Reading the interface of a minibinder for a DUF1285 protein

The target is a DUF1285 domain-containing protein from Alphaproteobacteria: MSQKEIHNYDIRIATNGDWYHEGSKINRIELVKLFASVLHKKDDNKYWLITPKEEGTIEVDDAPFVITKFDHSGSNNSAKCWFTTNLGEEILLSKINPLRVEIDNQNNPRPYIYVFRGMEALILRSVYYEVVNFAVKDQSGEYGIWSDGSFFRIGYSD

The starting design is a minibinder of 65 residues: KKKKKKKKKKLSKEDEEEIEELAKRFGPKFISIFEYYAEVYAPNNPELKILAEKLIEKFKEAAKQ

Computed backbone of the complex, before any changes:
């Protein structure tokens, strides 16, 4: 029976955003970008490289992308916040690309921003400190950042 | 339809060596991904298209060895 080929690609994306194939780091970012262009998160919560002819799983330790740069302009309700992934994708923090913060089992924040195709980017700790330093308190007493006309919480409601 | 000939981007000696190693490393299971990328993203990503085409070329050379 002729069907779409299914593979295990033996690729792993580490928490810091580095890609590995068969345990060896993929050093050329252009190759990483090529693989990322067909990367999807399916309903099974697994990550897949998908084309019309074939698909196969890869391993992702946390998120498939990481945020390495934070930029902002404007103030308060007119602010725009931009996050740049390790692969050079610029993301406007917005209702379409929202931020969320989880707390891990060691009580450390794990901040994420939505990128596309069901996937998120983990905001690296050094970048997250910049976000926290920019944050303001809203009327409800919650800390967050304004972007694109919306308020995105990073702290707890009081 | 006749395709335009594009000026080939010359890769550094270090890039050529890395691509040769990558082509041997990844094997034939990745060829379809490189071909799909070159077809779908070429107008928007000419540098990555060149990389994909070079990897496919070296990849097939390495598979013959």
């Amino acid at each position: 029976m002729s069907q779409k080929e299914i593979h295990n690609y033996d690729i792993r994306i580490a928490t810091n955003g580095d890609w590995y194939h068969e345990g060896s780091k993929i050093n050329r970012i252009e190759l990483v970008k090529l693989f990322a262009s067909v990367l999807h998160k399916k309903d099974d919560n697994k990550y897949w490289l998908i084309t019309p002819k074939e698909e196969g799983t890869i391993e992702v330790d946390d998120a498939p992308f990481v945020i390495t740069k934070f930029d902002h302009s404007g103030s308060n309700n007119s602010a725009k916040c931009w996050f740049t992934t390790n692969l050079g994708e610029e993301i406007l923090l917005s209702k379409i690309n929202p931020l969320r913060v989880e707390i891990d089992n060691q009580n450390n924040p794990r901040p994420y921003i939505y990128v596309f195709r069901g996937m998120e980017a983990l905001i690296l700790r050094s970048v997250y400190y910049e976000v926290v330093n920019f944050a303001v308190k809203d009327q409800s007493g919650e800390y967050g950042i304004w972007s694109d006309g919306s308020f995105f919480r990073i702290g707890y409601s009081d | 339809k006749k395709k335009k000939k594009k000026k080939k981007k010359k890769l550094s000696k270090e890039d050529e060596e890395e691509i040769e190693e990558l082509a041997k490393r990844f094997g034939p299971k990745f060829i379809s991904i490189f071909e799909y990328y070159a077809e779908v993203y070429a107008p928007n990503n000419p540098e990555l298209k060149i990389l994909a085409e070079k990897l496919i070329e070296k990849f097939k050379e390495a598979a013959k060895q």

The site centres on a helical stretch of the target bearing the hydrophobic Leu31, Leu34, Phe35 and Val38. Nearby target strands and loops add Tyr9, Ile11, His21 and Leu49, while Arg28, Glu30 and Glu54 supply charges. The binder meets this surface with two helices and the loop between them. Every structure and outcome here is computed; none is measured. Each mutant is made from the running best, initially the starting design, and compared with it.

How would glycine in place of Asp15 change the interaction with the target? It likely wouldn't change it, according to the prediction. Asp15, in the binder's first helix, forms a salt bridge with target Arg28, whereas glycine makes no lasting contact. Binder Glu18 also pairs with that arginine, which may make the loss tolerable. The mutation is not kept.

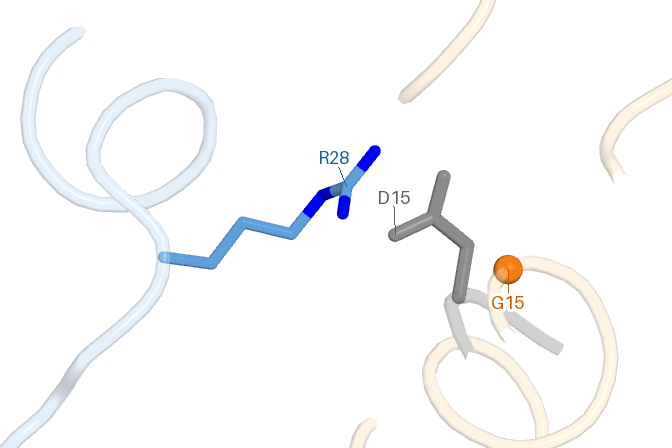
Glycine in place of Asp15 near target Arg28, with the old side chain gray, the new residue orange and the target blue. In every panel, a dashed line is a polar contact in that particular model; the text counts only contacts that most of the models share.

Would you expect aspartate in place of Pro43 to help this binder engage the target? Yes, it is predicted to help greatly. Neither residue makes steady contact from this loop position. Elsewhere, binder Leu22 takes over from Leu51 in lying against target Arg28. Replacing a rigid proline may let the helices settle differently, though the contacts alone don't explain so large a gain. This mutant becomes the running best.

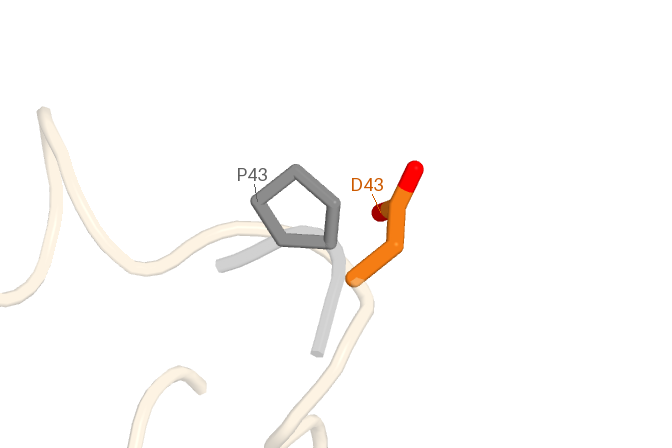
Aspartate in place of Pro43, with no target residue close enough to draw.

What would you expect phenylalanine in place of Leu48 to do to the strength of binding, if anything? The prediction is much weaker binding. From the second helix, Leu48 rests against target Glu30 and Lys33; the ring keeps only Glu30. Binder Leu51 also loses target Leu31, suggesting that the extra bulk unsettles the neighbouring packing. Leucine stays.

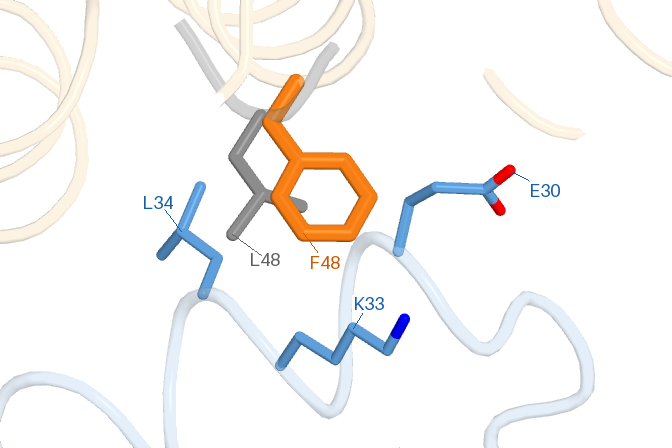
Phenylalanine in place of Leu48, beside target Glu30, Lys33 and Leu34.

How would serine in place of Arg25 change the interaction? It would weaken it sharply in the model. Arg25 reaches from the first helix to hydrogen-bond with the backbone of target His21 and Ser24. Serine only grazes target His21 and Glu22, and although polar, it is probably too short to make those bonds. Arginine stays.

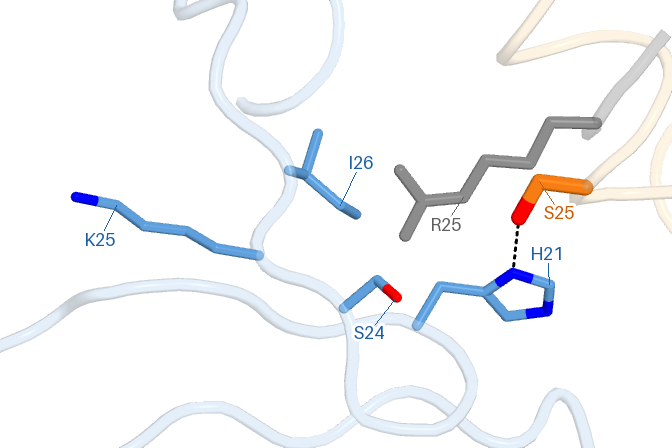
Serine in place of Arg25, beside target His21, Ser24, Lys25 and Ile26.

Would you expect asparagine in place of Tyr36 to help engagement? No, it is predicted to hinder it. This first-helix tyrosine lies across target Val38, Thr51 and Pro52, while asparagine reaches only Thr51. A small amide seems a poor substitute for a broad ring on this largely nonpolar patch, even though the binder's second helix gains contact with target Leu34. The mutant is set aside.

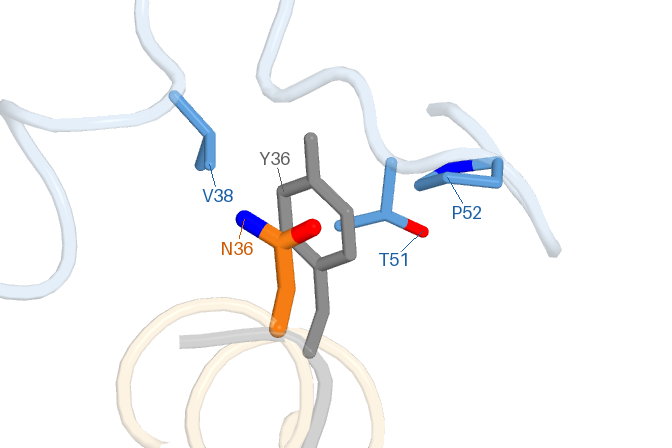
Asparagine in place of Tyr36, beside target Val38, Thr51 and Pro52.

What, if anything, would methionine in place of Ala52 do to binding strength? The computed result is a large weakening. Ala52, in the second helix, just brushes target Leu34, and methionine presses against both Leu31 and Leu34. However, binder Leu22 loses target Arg28, binder Leu48 loses target Lys33, and binder Arg25 shifts a hydrogen bond from target His21 to Lys25. The longer side chain may win its contacts by displacing others. Alanine stays.

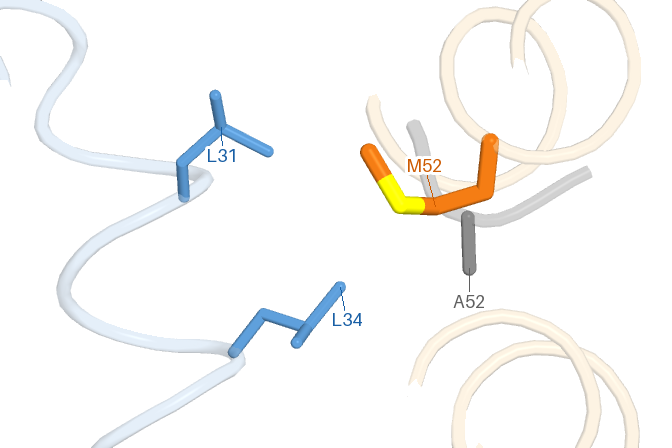
Methionine in place of Ala52, beside target Leu31 and Leu34.

How would lysine in place of Tyr41 change the interaction? It is predicted to strengthen it. The loop tyrosine hydrogen-bonds to the backbone of target Ser37; lysine gives up that bond and lies against Ser37 and Val38. No salt bridge appears, so the benefit may come from the fit of its flexible hydrocarbon stem. Lys41 joins Asp43 in the running best.

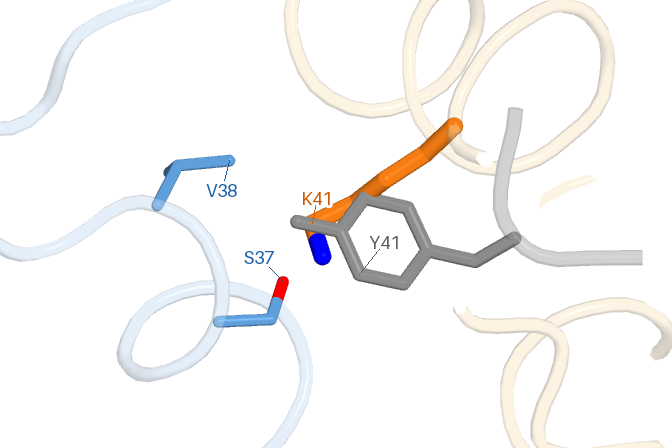
Lysine in place of Tyr41, beside target Ser37 and Val38.

With Lys41 present, would you expect phenylalanine in place of Leu48 to help? No, the model says it should hinder engagement severely. This time the ring keeps both of leucine's target partners, Glu30 and Lys33, but binder Leu22 parts from target Arg28. Since the mutation fares badly in both backgrounds, shape is a likelier cause than the loss of Lys33. Leucine again stays.

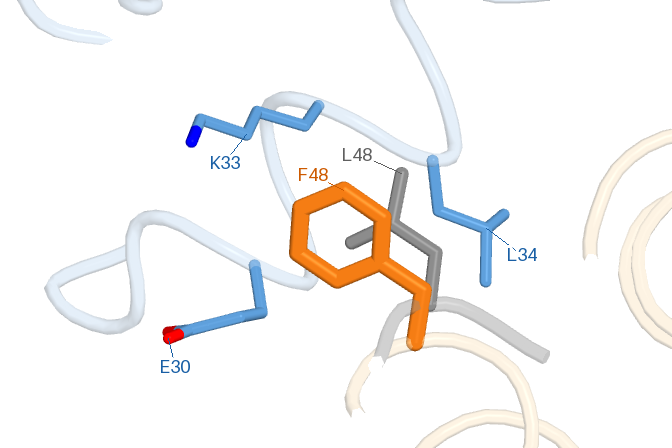
Phenylalanine in place of Leu48, with target Glu30, Lys33 and Leu34 drawn.

What would serine in place of Arg25 do to binding in this same background? It is expected to weaken it greatly. The hydrogen bonds to the backbone of target His21 and Ser24 again give way to glancing contact with His21 and Glu22. The repetition supports the inference that reach matters here, and arginine is retained.

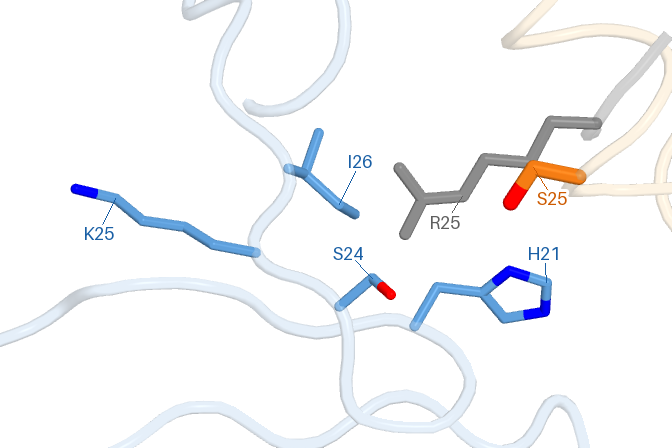
Serine in place of Arg25, with target His21, Ser24, Lys25 and Ile26 drawn.

How would isoleucine in place of Leu22 change the interaction? It would weaken the modelled interaction greatly. From the first helix, leucine touches target Arg28 and Leu31, whereas isoleucine scarcely reaches Leu31, and binder Leu51 loses that partner too. The two side chains are the same size, so branching nearer the backbone probably spoils the fit. Leucine stays.

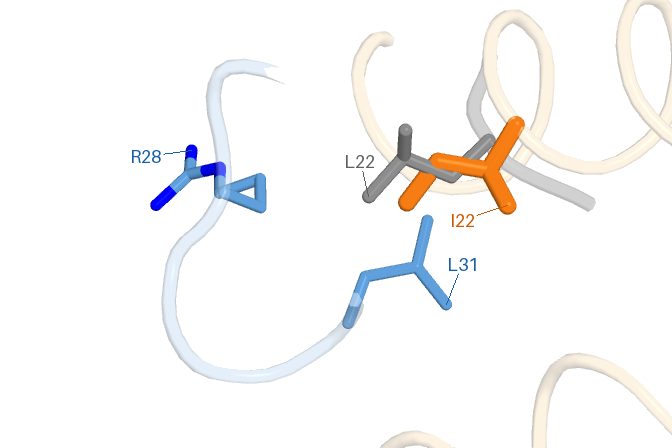
Isoleucine in place of Leu22, beside target Arg28 and Leu31.

Would you expect alanine in place of Ile19 to help engagement? No, predicted engagement is far poorer. Neither residue steadily touches the target from this first-helix position, yet binder Leu22 and Leu48 lose target Arg28 and Lys33 respectively, while other contacts form. Isoleucine may brace the binder's own helices, an indirect role that these contacts cannot establish. The mutation is dropped.

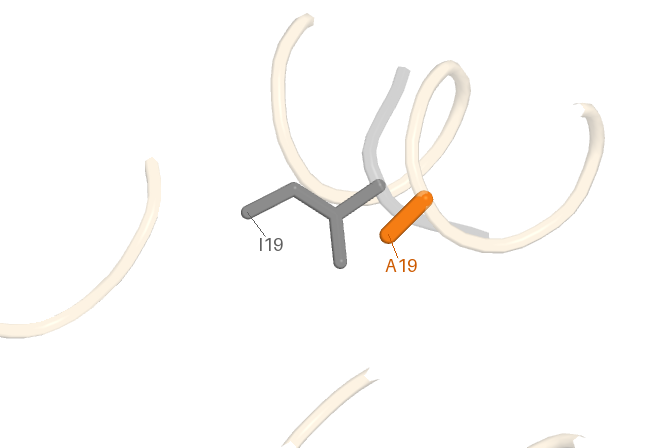
Alanine in place of Ile19, with no target residue near enough to show.

What would you expect phenylalanine in place of Leu51 to do to binding strength? Probably nothing, by the prediction. This second-helix leucine touches target Glu30 and Leu31, and the ring adds Arg28 and Leu34. Meanwhile, among other shifts, binder Leu22 loses target Leu31 and binder Lys41 nears the like-charged target Arg117. Gains and losses may cancel, and the running best is unchanged.

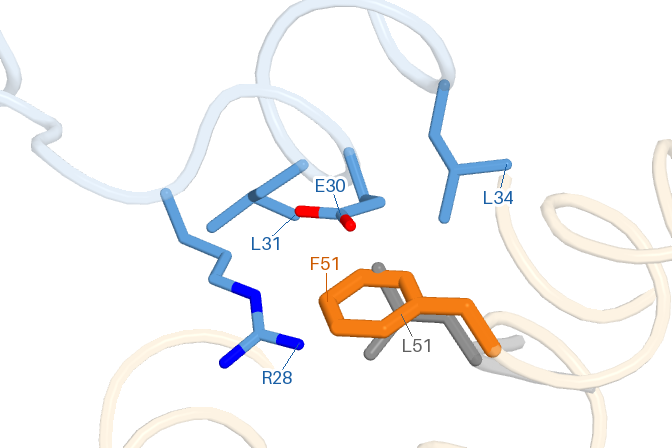
Phenylalanine in place of Leu51, beside target Arg28, Glu30, Leu31 and Leu34.

How would threonine in place of Val40 change the interaction? It is predicted to weaken it severely. Neither residue, at the end of the first helix, holds a target contact, but target Arg28 loses its salt bridge to binder Asp15 and its packing with binder Leu22. Exchanging a methyl for a hydroxyl might disturb the binder's own packing, though the cause remains unclear. Valine stays.

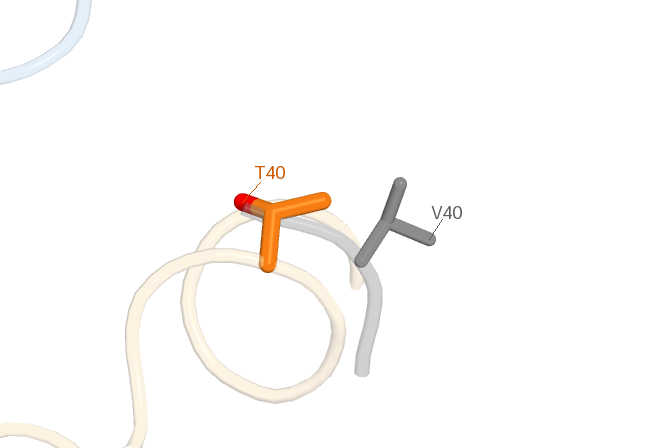
Threonine in place of Val40, with no target residue within drawing distance.

Would you expect isoleucine in place of Phe30 to help engagement? No, it should hinder it greatly, as modelled. The first-helix ring sits among target Tyr9, Ile11, His21 and Phe35, and isoleucine retains only Phe35. Binder Glu18 also loses its salt bridge to target Arg28, and binder Arg25 its bond to target Ser24. This pocket appears to need the ring's reach as well as its hydrophobicity. Phenylalanine stays.

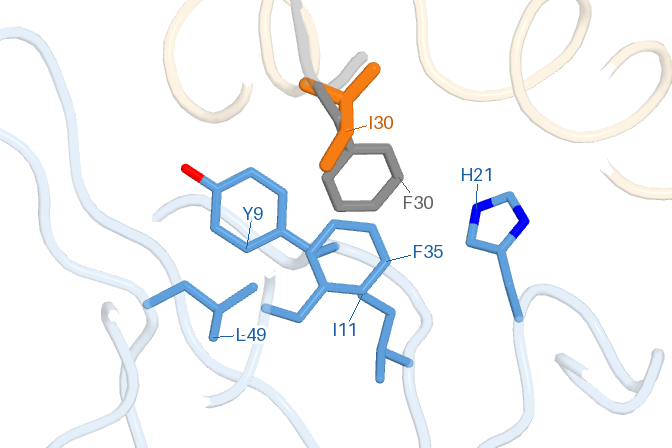
Isoleucine in place of Phe30, among target Tyr9, Ile11, His21, Phe35 and Leu49.

What, if anything, would alanine in place of Ser32 do to binding? Predicted binding becomes much weaker. This first-helix serine hydrogen-bonds to target Glu54. Alanine touches target Lys53 and Glu54 but has no hydroxyl to offer the carboxylate. The missing bond is a plausible cause, and a new salt bridge from binder Glu35 to target Lys53 does not make up the loss. Serine stays.

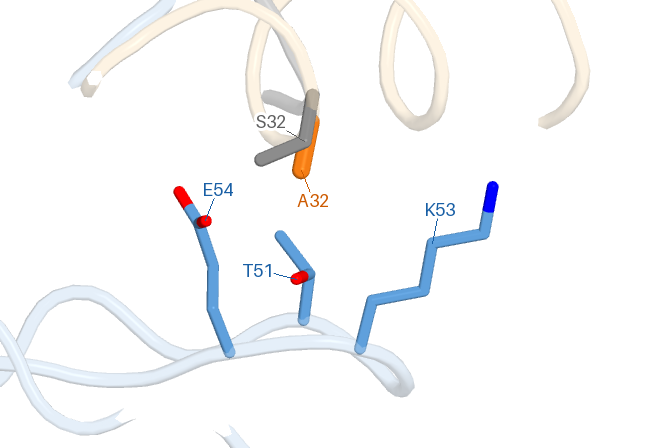
Alanine in place of Ser32, beside target Thr51, Lys53 and Glu54.

How would serine in place of Lys4 change the interaction? It likely wouldn't, in the model. Neither residue makes lasting target contact from the binder's lysine-rich opening stretch. Binder Lys29 gains a hydrogen bond to the backbone of target Asn8, with no evident benefit. The mutation is not carried forward.

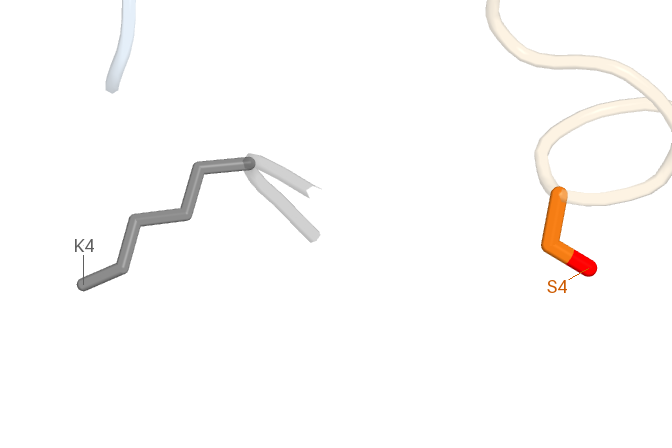
Serine in place of Lys4, with the old binder laid onto the new pose and no target residue close enough to draw.

The best design overall carries aspartate in place of Pro43 and lysine in place of Tyr41, and is predicted to engage the target far better than the start, with a confidently modelled interface: KKKKKKKKKKLSKEDEEEIEELAKRFGPKFISIFEYYAEVKADNNPELKILAEKLIEKFKEAAKQ

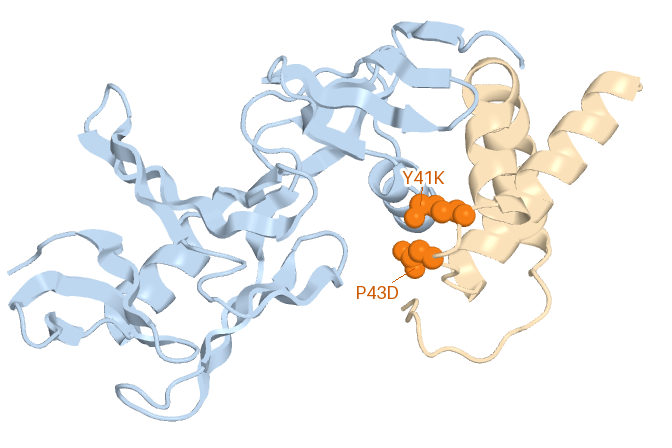
The whole final complex, with the target pale blue, the binder pale orange, and binder Lys41 and Asp43 as orange spheres.

The predictions favor a binder whose first helix presents a closely fitted hydrophobic face. They prefer an aromatic ring at binder position 30 for the pocket around target Tyr9 and Phe35, a broad ring at 36 over target Val38 and Pro52, and leucine at 22 against target Arg28 and Leu31. Binder Phe26, Ile33, Phe34 and Tyr37 complete this face, although no mutant tests them.

Around that face, the predictions favor a long hydrogen-bond donor at binder position 25 for the target's backbone, and a hydroxyl at 32 for target Glu54. Binder Asp15 appears dispensable with Glu18 present. In the binder's connecting loop, lysine at 41 and aspartate at 43 are preferred, the latter without steadily touching the target.

The predictions discourage added bulk at binder Leu48 and Ala52, although position 51 tolerates a ring. They also discourage trimming binder Ile19 or making Val40 polar, even though neither holds a target contact. Every large setback loses the contact between binder Leu22 and target Arg28, so that contact may signal a well-seated binder, though it is not shown to be the cause.